Tuning a nanobody against a DUF6471 domain protein

The target is a DUF6471 domain-containing protein from Pseudomonadota: MAAKGKDWKAKVKGTLKAELKRQGLSYADLAERLSAIGVKDNELNIKNKINRGTFTAIFLFQCLEAIGCRTIHLENL

The starting binder is a nanobody, numbered sequentially along its chain: EVQLVESGGGVVQPGGSLRLSCVASRITDGIQFIAWYRQTPGNQRDWLATILESGSERYADSVKGRFTVSRDNAKNTVYLQMNSLRPEDTALYYCRDFFLRYWGQGTLVTVSS

This is the structural model for those sequences.
């Protein structure tokens, strides 16, 4: 059960942003990796999706696959 | 330092086959996220196929069913098997590891009647 008052939009985008930062990956790098797994999108659209925090779970999993992230630790949210 | 060297290019007739190799020298153990691209003069490099660390394969629609990517961990090598080649497949072929930020010289494939 999620605690009352949690901002899940911020937590989801923060998770993805933190992983990109940990790996030293720019949004341009992410766009290139996404294109190499058949996900057609451009750097600006990717940046906007991530900053809004309204991206789909599908997009999140595509990003995680493209950057080689095999685990997410929910205990850190 | 990690380097990638492409090989196996050559001249082949339409309908023929070639197998390209991409050999990685590694700083660490393990297969990396390797993708194949091709480029014709005056154009951007086109993505063709990727083999992920998991072993999952992804293909561009233009080559699906004709090209197969694979790897041999013992040789630190990723292969691109190209079948049913067409003149439109004539290009300089590159492999790329996504931790590298440069392109090699590539290997030339010419499909001519």
């Amino acid at each position: 059960m999620a605690a009352k008052g949690k901002d899940w939009k911020a937590k989801v985008k923060g998770t993805l942003k933190a992983e990109l930062k940990r790996q030293g990956l720019s949004y341009a790098d992410l766009a290139e990796r996404l294109s190499a797994i058949g996900v057609k999108d451009n750097e600006l659209n990717i940046k906007n999706k991530i900053n809004r925090g309204t991206f789909t779970a599908i997009f999140l999993f595509q990003c995680l696959e493209a950057i080689g992230c095999r685990t997410i630790h929910l205990e850190n949210l | 330092e990690v380097q990638l060297v492409e090989s196996g290019g050559g001249v082949v007739q339409p309908g023929g086959s070639l197998r390209l190799s991409c050999v990685a020298s590694r700083i660490t153990d393990g297969i990396q996220f390797i993708a194949w691209y091709r480029q014709t003069p005056g154009n951007q490099r086109d993505w063709l196929a990727t083999i992920l660390e998991s072993g999952s394969e992804r293909y561009a629609d233009s080559v699906k069913g004709r090209f197969t990517v694979s790897r041999d961990n013992a040789k630190n090598t990723v292969y691109l098997q190209m079948n049913s080649l067409r003149p439109e497949d004539t290009a300089l072929y590159y492999c790329r590891d996504f931790f590298l930020r440069y392109w090699g010289q590539g290997t030339l494939v010419t499909v001519s009647s």

Nothing here has been measured at the bench, so every structure and every effect on binding is a model's prediction.

R58Y in the binder is expected to raise affinity for the target. In the starting design, Arg58 in CDR2 lies against the target's Ile37 and forms a salt bridge with its Glu65. Tyrosine keeps the Ile37 contact, rests against Glu65 and hydrogen bonds to it. A ring tipped with a hydroxyl seems to suit this pairing of a greasy residue and an acidic one, enough to outweigh the lost salt bridge. This variant becomes the template, the best design so far and the base for further changes.

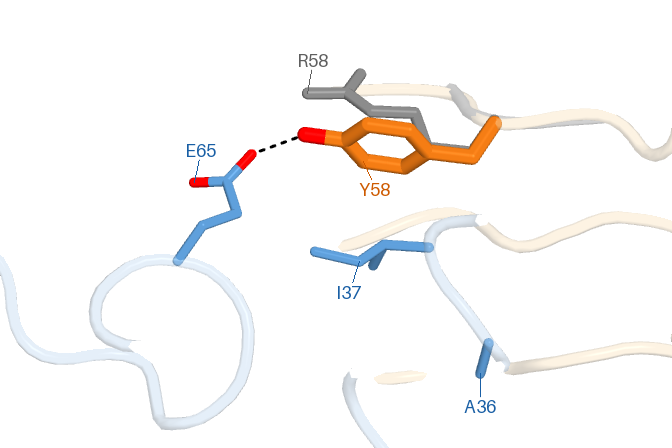
R58Y near the target's Ala36, Ile37 and Glu65, with the old side chain in gray, the new one in orange and target residues in blue. Throughout, dashed lines are the polar contacts of just the one model drawn; a bond that most other predictions lack is treated as absent in the text.

Predicted affinity for the L100R variant stays about the same. Position 100 is in CDR3, but neither leucine nor arginine makes a lasting contact with the target, which probably explains why such a different side chain matters so little. The template keeps Leu100.

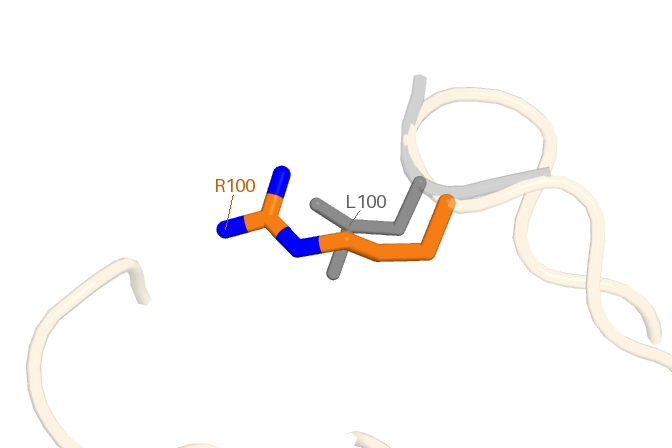
L100R, with no target residue close enough to draw.

Swapped into the template, the Y58T change is predicted to impair binding severely. The variant has no reliable pose on the target, so its contacts can't be read. Threonine has a hydroxyl too, but it is probably too short to span the target's Ile37 and Glu65 as tyrosine does. Tyr58 stays.

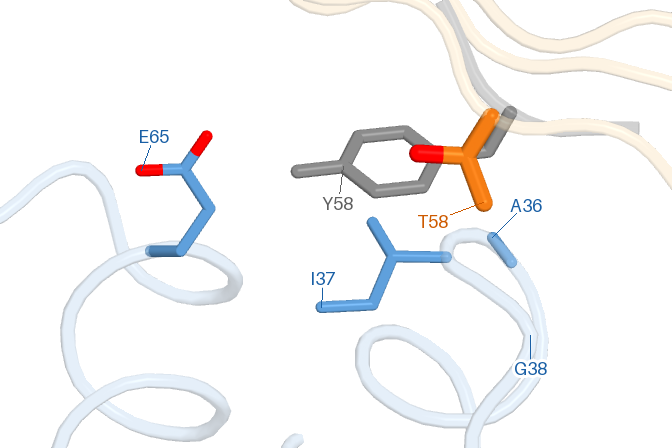
Y58T with the target's Ala36, Ile37, Gly38 and Glu65.

With T50V, modelled binding deteriorates sharply relative to the template. The binder's Thr50, in CDR2, hydrogen bonds to the backbone of the target's Ala36, and with valine the model finds no convincing placement for the binder. Valine is nearly the same shape as threonine, with a methyl where the hydroxyl was, so the missing hydrogen bond is the likely cause. The change is dropped.

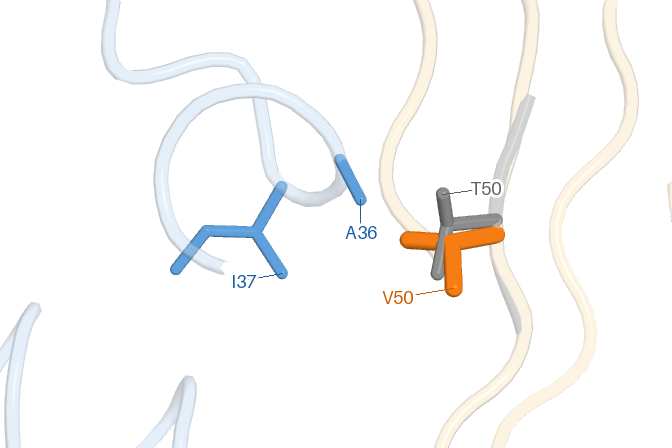
T50V beside the target's Ala36 and Ile37.

For the L52N variant, computed affinity falls relative to the template. Leu52 in CDR2 leans on the target's Glu65, and asparagine trades that packing for a hydrogen bond to the same residue. Elsewhere, the binder's Phe33 loses touch with the target's Ala36. An exposed hydrogen bond has to compete with water, and this one apparently doesn't repay the lost packing. Leu52 remains.

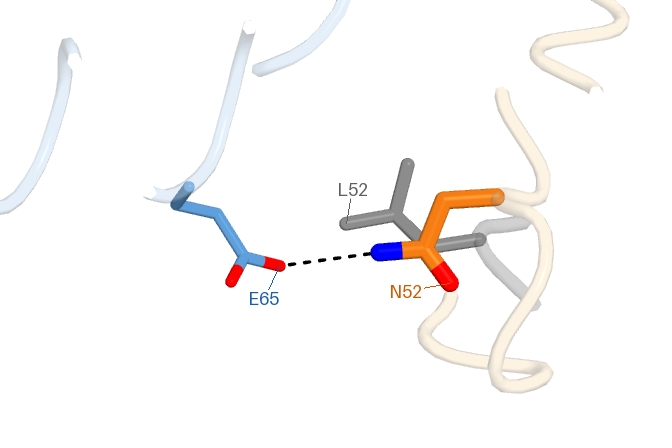
L52N next to the target's Glu65.

Here's what the model says T50I does to this binder: it lowers affinity by a wide margin. Isoleucine can't reproduce threonine's hydrogen bond to the backbone of the target's Ala36, and no trustworthy pose emerges. As with valine, a purely hydrocarbon side chain seems a poor partner for a polar piece of backbone. The template keeps Thr50.

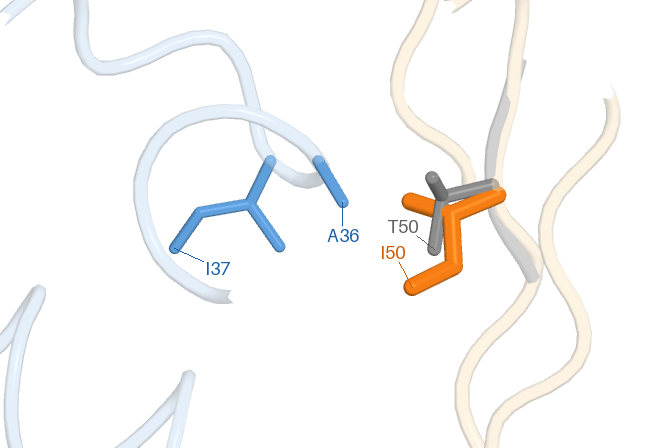
T50I, laid onto the earlier design's pose, with the target's Ala36 and Ile37.

Q32K in the binder is expected to increase affinity. Neither the old glutamine nor the new lysine at this CDR1 position holds a steady contact with the target, so the contacts don't explain the gain. Lys32 joins Tyr58 in the template.

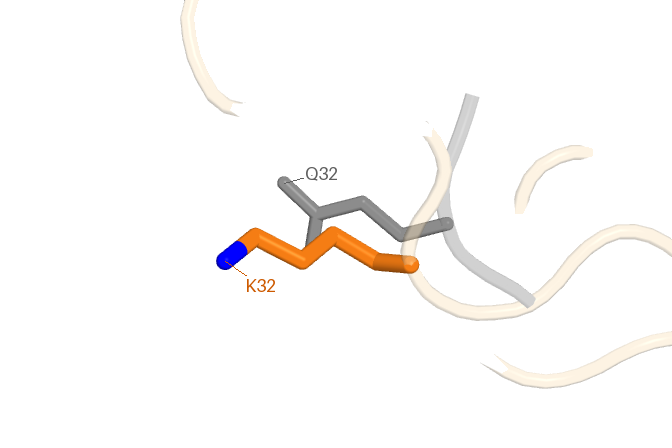
Q32K, with no target residue near enough to show.

Predicted affinity for the F99Q variant goes up. Phe99 in CDR3 has no persistent contact with the target, and glutamine only grazes the target's Arg33. A polar side chain may be more comfortable than a ring at this edge of the interface, but so faint a contact is a thin explanation. Gln99 is carried forward alongside Lys32 and Tyr58.

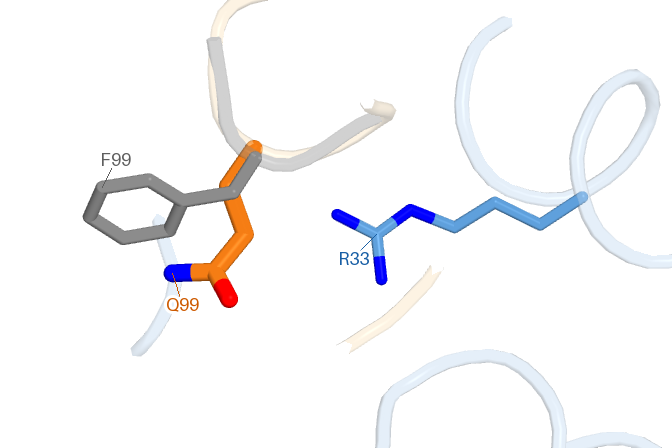
F99Q near the target's Arg33.

Introduced into this template, the F33L change weakens predicted binding. The binder's Phe33, in CDR1, nestles against the target's Arg33, Ala36, Ile37 and Ala66. Leucine only brushes Arg33, Ala36 and Ala66, and no longer reaches Ile37. Being hydrophobic is evidently not enough here, and the patch seems to need the breadth of a ring to cover it. Phe33 stays.

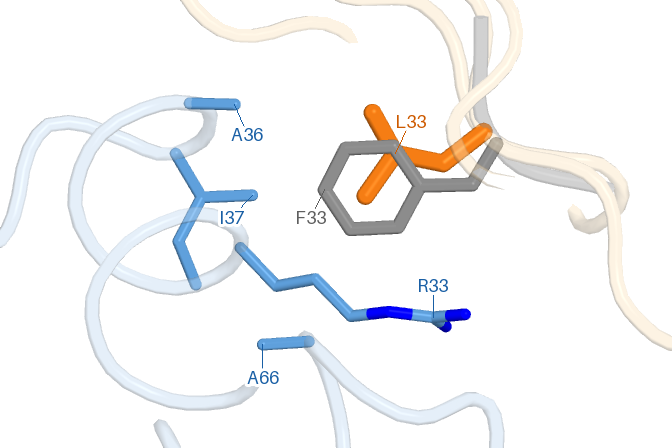
F33L among the target's Arg33, Ala36, Ile37 and Ala66.

With S54E, modelled binding gets worse. Ser54 in CDR2 makes only glancing contact with the target's Arg70. Glutamate forms a salt bridge with that arginine, but it also brings a negative charge close to the target's Glu65. The repulsion plausibly costs more than the bridge earns, a reminder to check all of a new charge's neighbors. The template keeps serine.

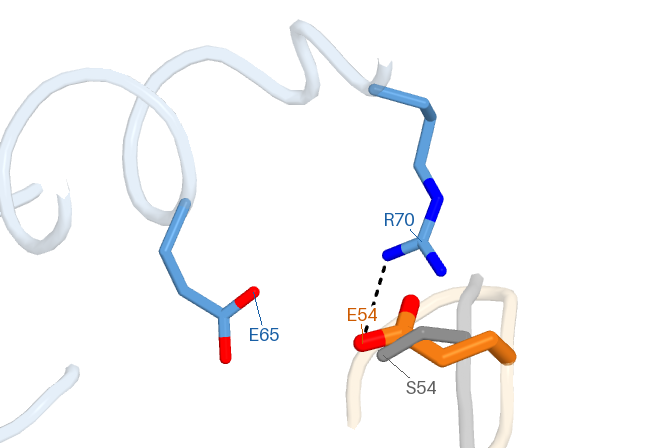
S54E with the target's Glu65 and Arg70.

For the Y58W variant, computed affinity drops below the template's. Tryptophan still sits against the target's Ile37, but it gives up both the packing and the hydrogen bond that tyrosine makes with Glu65. An aromatic ring alone appears insufficient, and tyrosine's advantage probably lies in placing a hydroxyl where the carboxylate can use it. Tyr58 is retained.

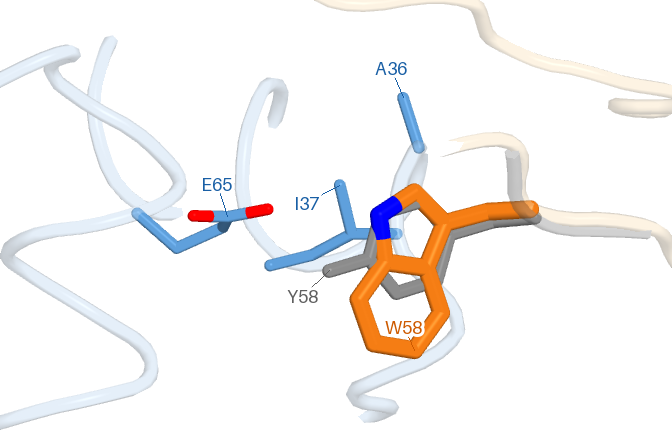
Y58W alongside the target's Ala36, Ile37 and Glu65.

As for T50S, it keeps predicted affinity roughly unchanged. Serine preserves threonine's hydrogen bond to the backbone of the target's Ala36, and the binder's Leu52 picks up a contact with the target's Ile37. Set beside valine, this makes a tidy comparison: losing threonine's methyl is tolerated, while losing its hydroxyl is not. With no clear gain, Thr50 stays in the template.

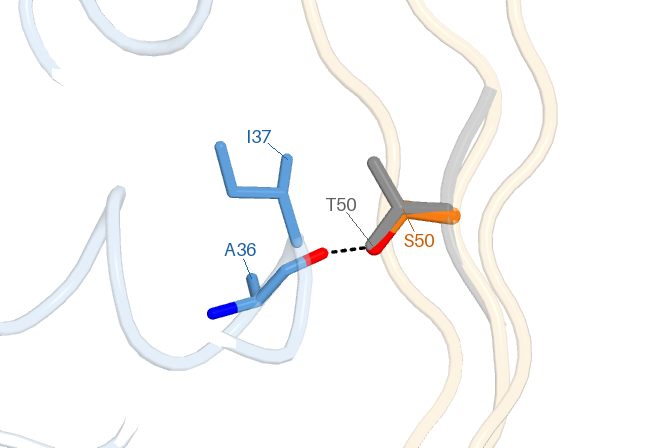
T50S beside the target's Ala36 and Ile37.

S54Y in the binder is expected to leave affinity essentially intact. Tyrosine lies against the target's Arg70, which serine hardly reaches, and unlike glutamate it brings no negative charge near Glu65. The position seems to have room for a large neutral side chain, yet the added contact brings no evident benefit. Ser54 remains.

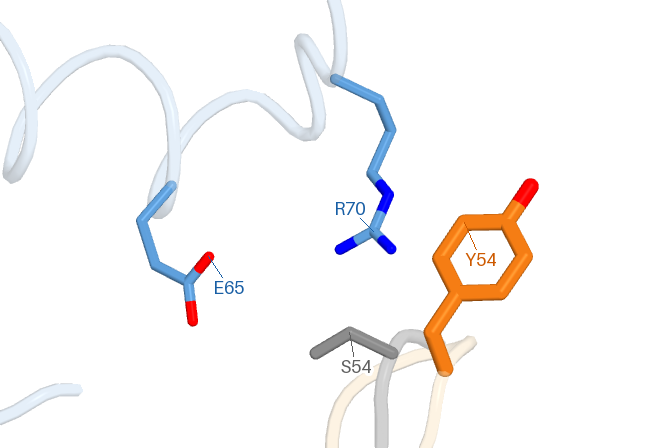
S54Y with the target's Glu65 and Arg70.

Predicted affinity for the T50F variant goes down steeply. The model can't settle on a dependable pose for the complex. Phenylalanine lacks the hydroxyl that threonine and serine offer to the backbone of the target's Ala36, and its bulk may add crowding to that loss. The change is set aside.

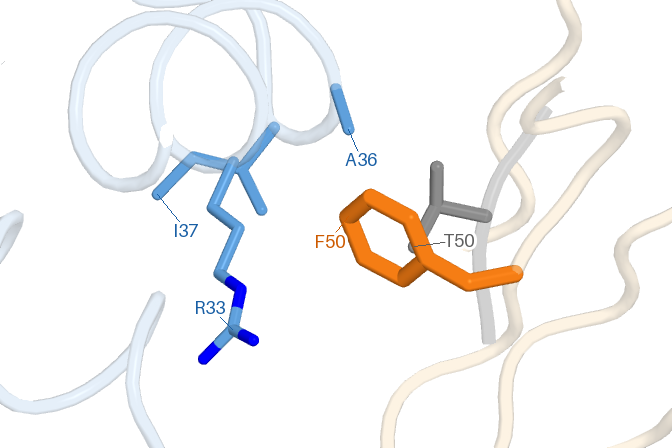
T50F near the target's Arg33, Ala36 and Ile37.

Placed in the template, the F98Q change is predicted to impair binding. Phe98 in CDR3 lies along a target helix, against Glu32, Arg33 and Ala36, and makes a backbone hydrogen bond with Arg33. Glutamine keeps only the Ala36 contact, and the binder's Phe33 also slips off the target's Ile37. The ring probably covers the hydrocarbon stems of those charged residues and helps seat its neighbors. The same swap is favorable next door at position 99, where the ring has no steady contact to lose. Phe98 stays.

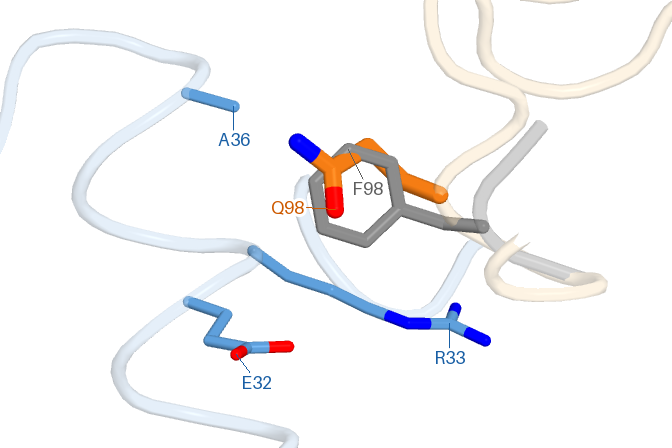
F98Q with the target's Glu32, Arg33 and Ala36.

With T50I, now in the template that carries Lys32 and Gln99, modelled binding again deteriorates badly. This time there is a pose to inspect, and isoleucine presses against the target's Ala36 without the hydrogen bond to its backbone. The binder's Phe33 shifts from the target's Ala36 and Ile37 to its Ile67 and Gly68, while the binder's Arg96 gains packing with the target's Glu32. The interface seems to slide when the hydroxyl is gone, and the new contacts don't compensate. Thr50 is kept.

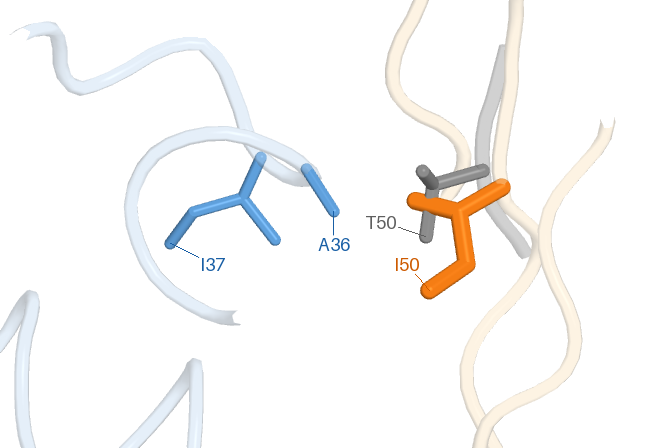
T50I in the later template, with the target's Ala36 and Ile37.

The best design overall carries Q32K, R58Y and F99Q. It is predicted to bind far better than the starting nanobody, though confidence in its modelled interface is only moderate. Its sequence is: EVQLVESGGGVVQPGGSLRLSCVASRITDGIKFIAWYRQTPGNQRDWLATILESGSEYYADSVKGRFTVSRDNAKNTVYLQMNSLRPEDTALYYCRDFQLRYWGQGTLVTVSS

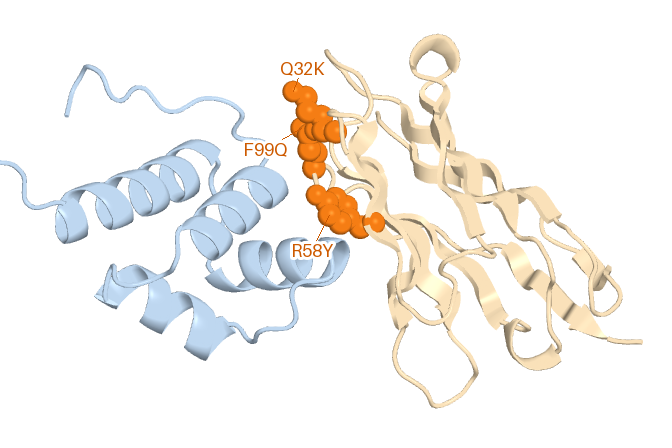
The whole final complex, with the target in pale blue, the binder in pale orange and the side chains that differ from the start as orange spheres.

The predictions favor a binder built around the target's Ala36 and Ile37, with a small hydroxyl-bearing side chain, threonine or serine, at binder position 50 to hydrogen bond with the Ala36 backbone. They favor phenylalanine at binder position 33, covering the target's Arg33, Ala36, Ile37 and Ala66, and at position 98, along its Glu32, Arg33 and Ala36. Tyrosine is preferred at 58, where it engages both Ile37 and Glu65 on the target, and leucine over asparagine at 52.

Other binder residues contribute in the model but are untested. Framework Trp47 lies against the target's Ala36, Ile37 and Gly38 and hydrogen bonds to the Ala36 backbone, Ser56 hydrogen bonds to the target's Glu65, and Arg96 and Arg101 form salt bridges with its Glu32 and Asp29, respectively. The binder's Lys32 and Gln99 are favored for reasons the contacts leave unclear, while position 100 accepts arginine and position 54 accepts tyrosine without clear gain.

Above all, the predictions argue against a hydrophobic side chain at binder position 50 or a short one such as threonine at 58. They also disfavor tryptophan at 58, giving up the rings at 33 and 98, and putting a negative charge at 54, close to the target's Glu65.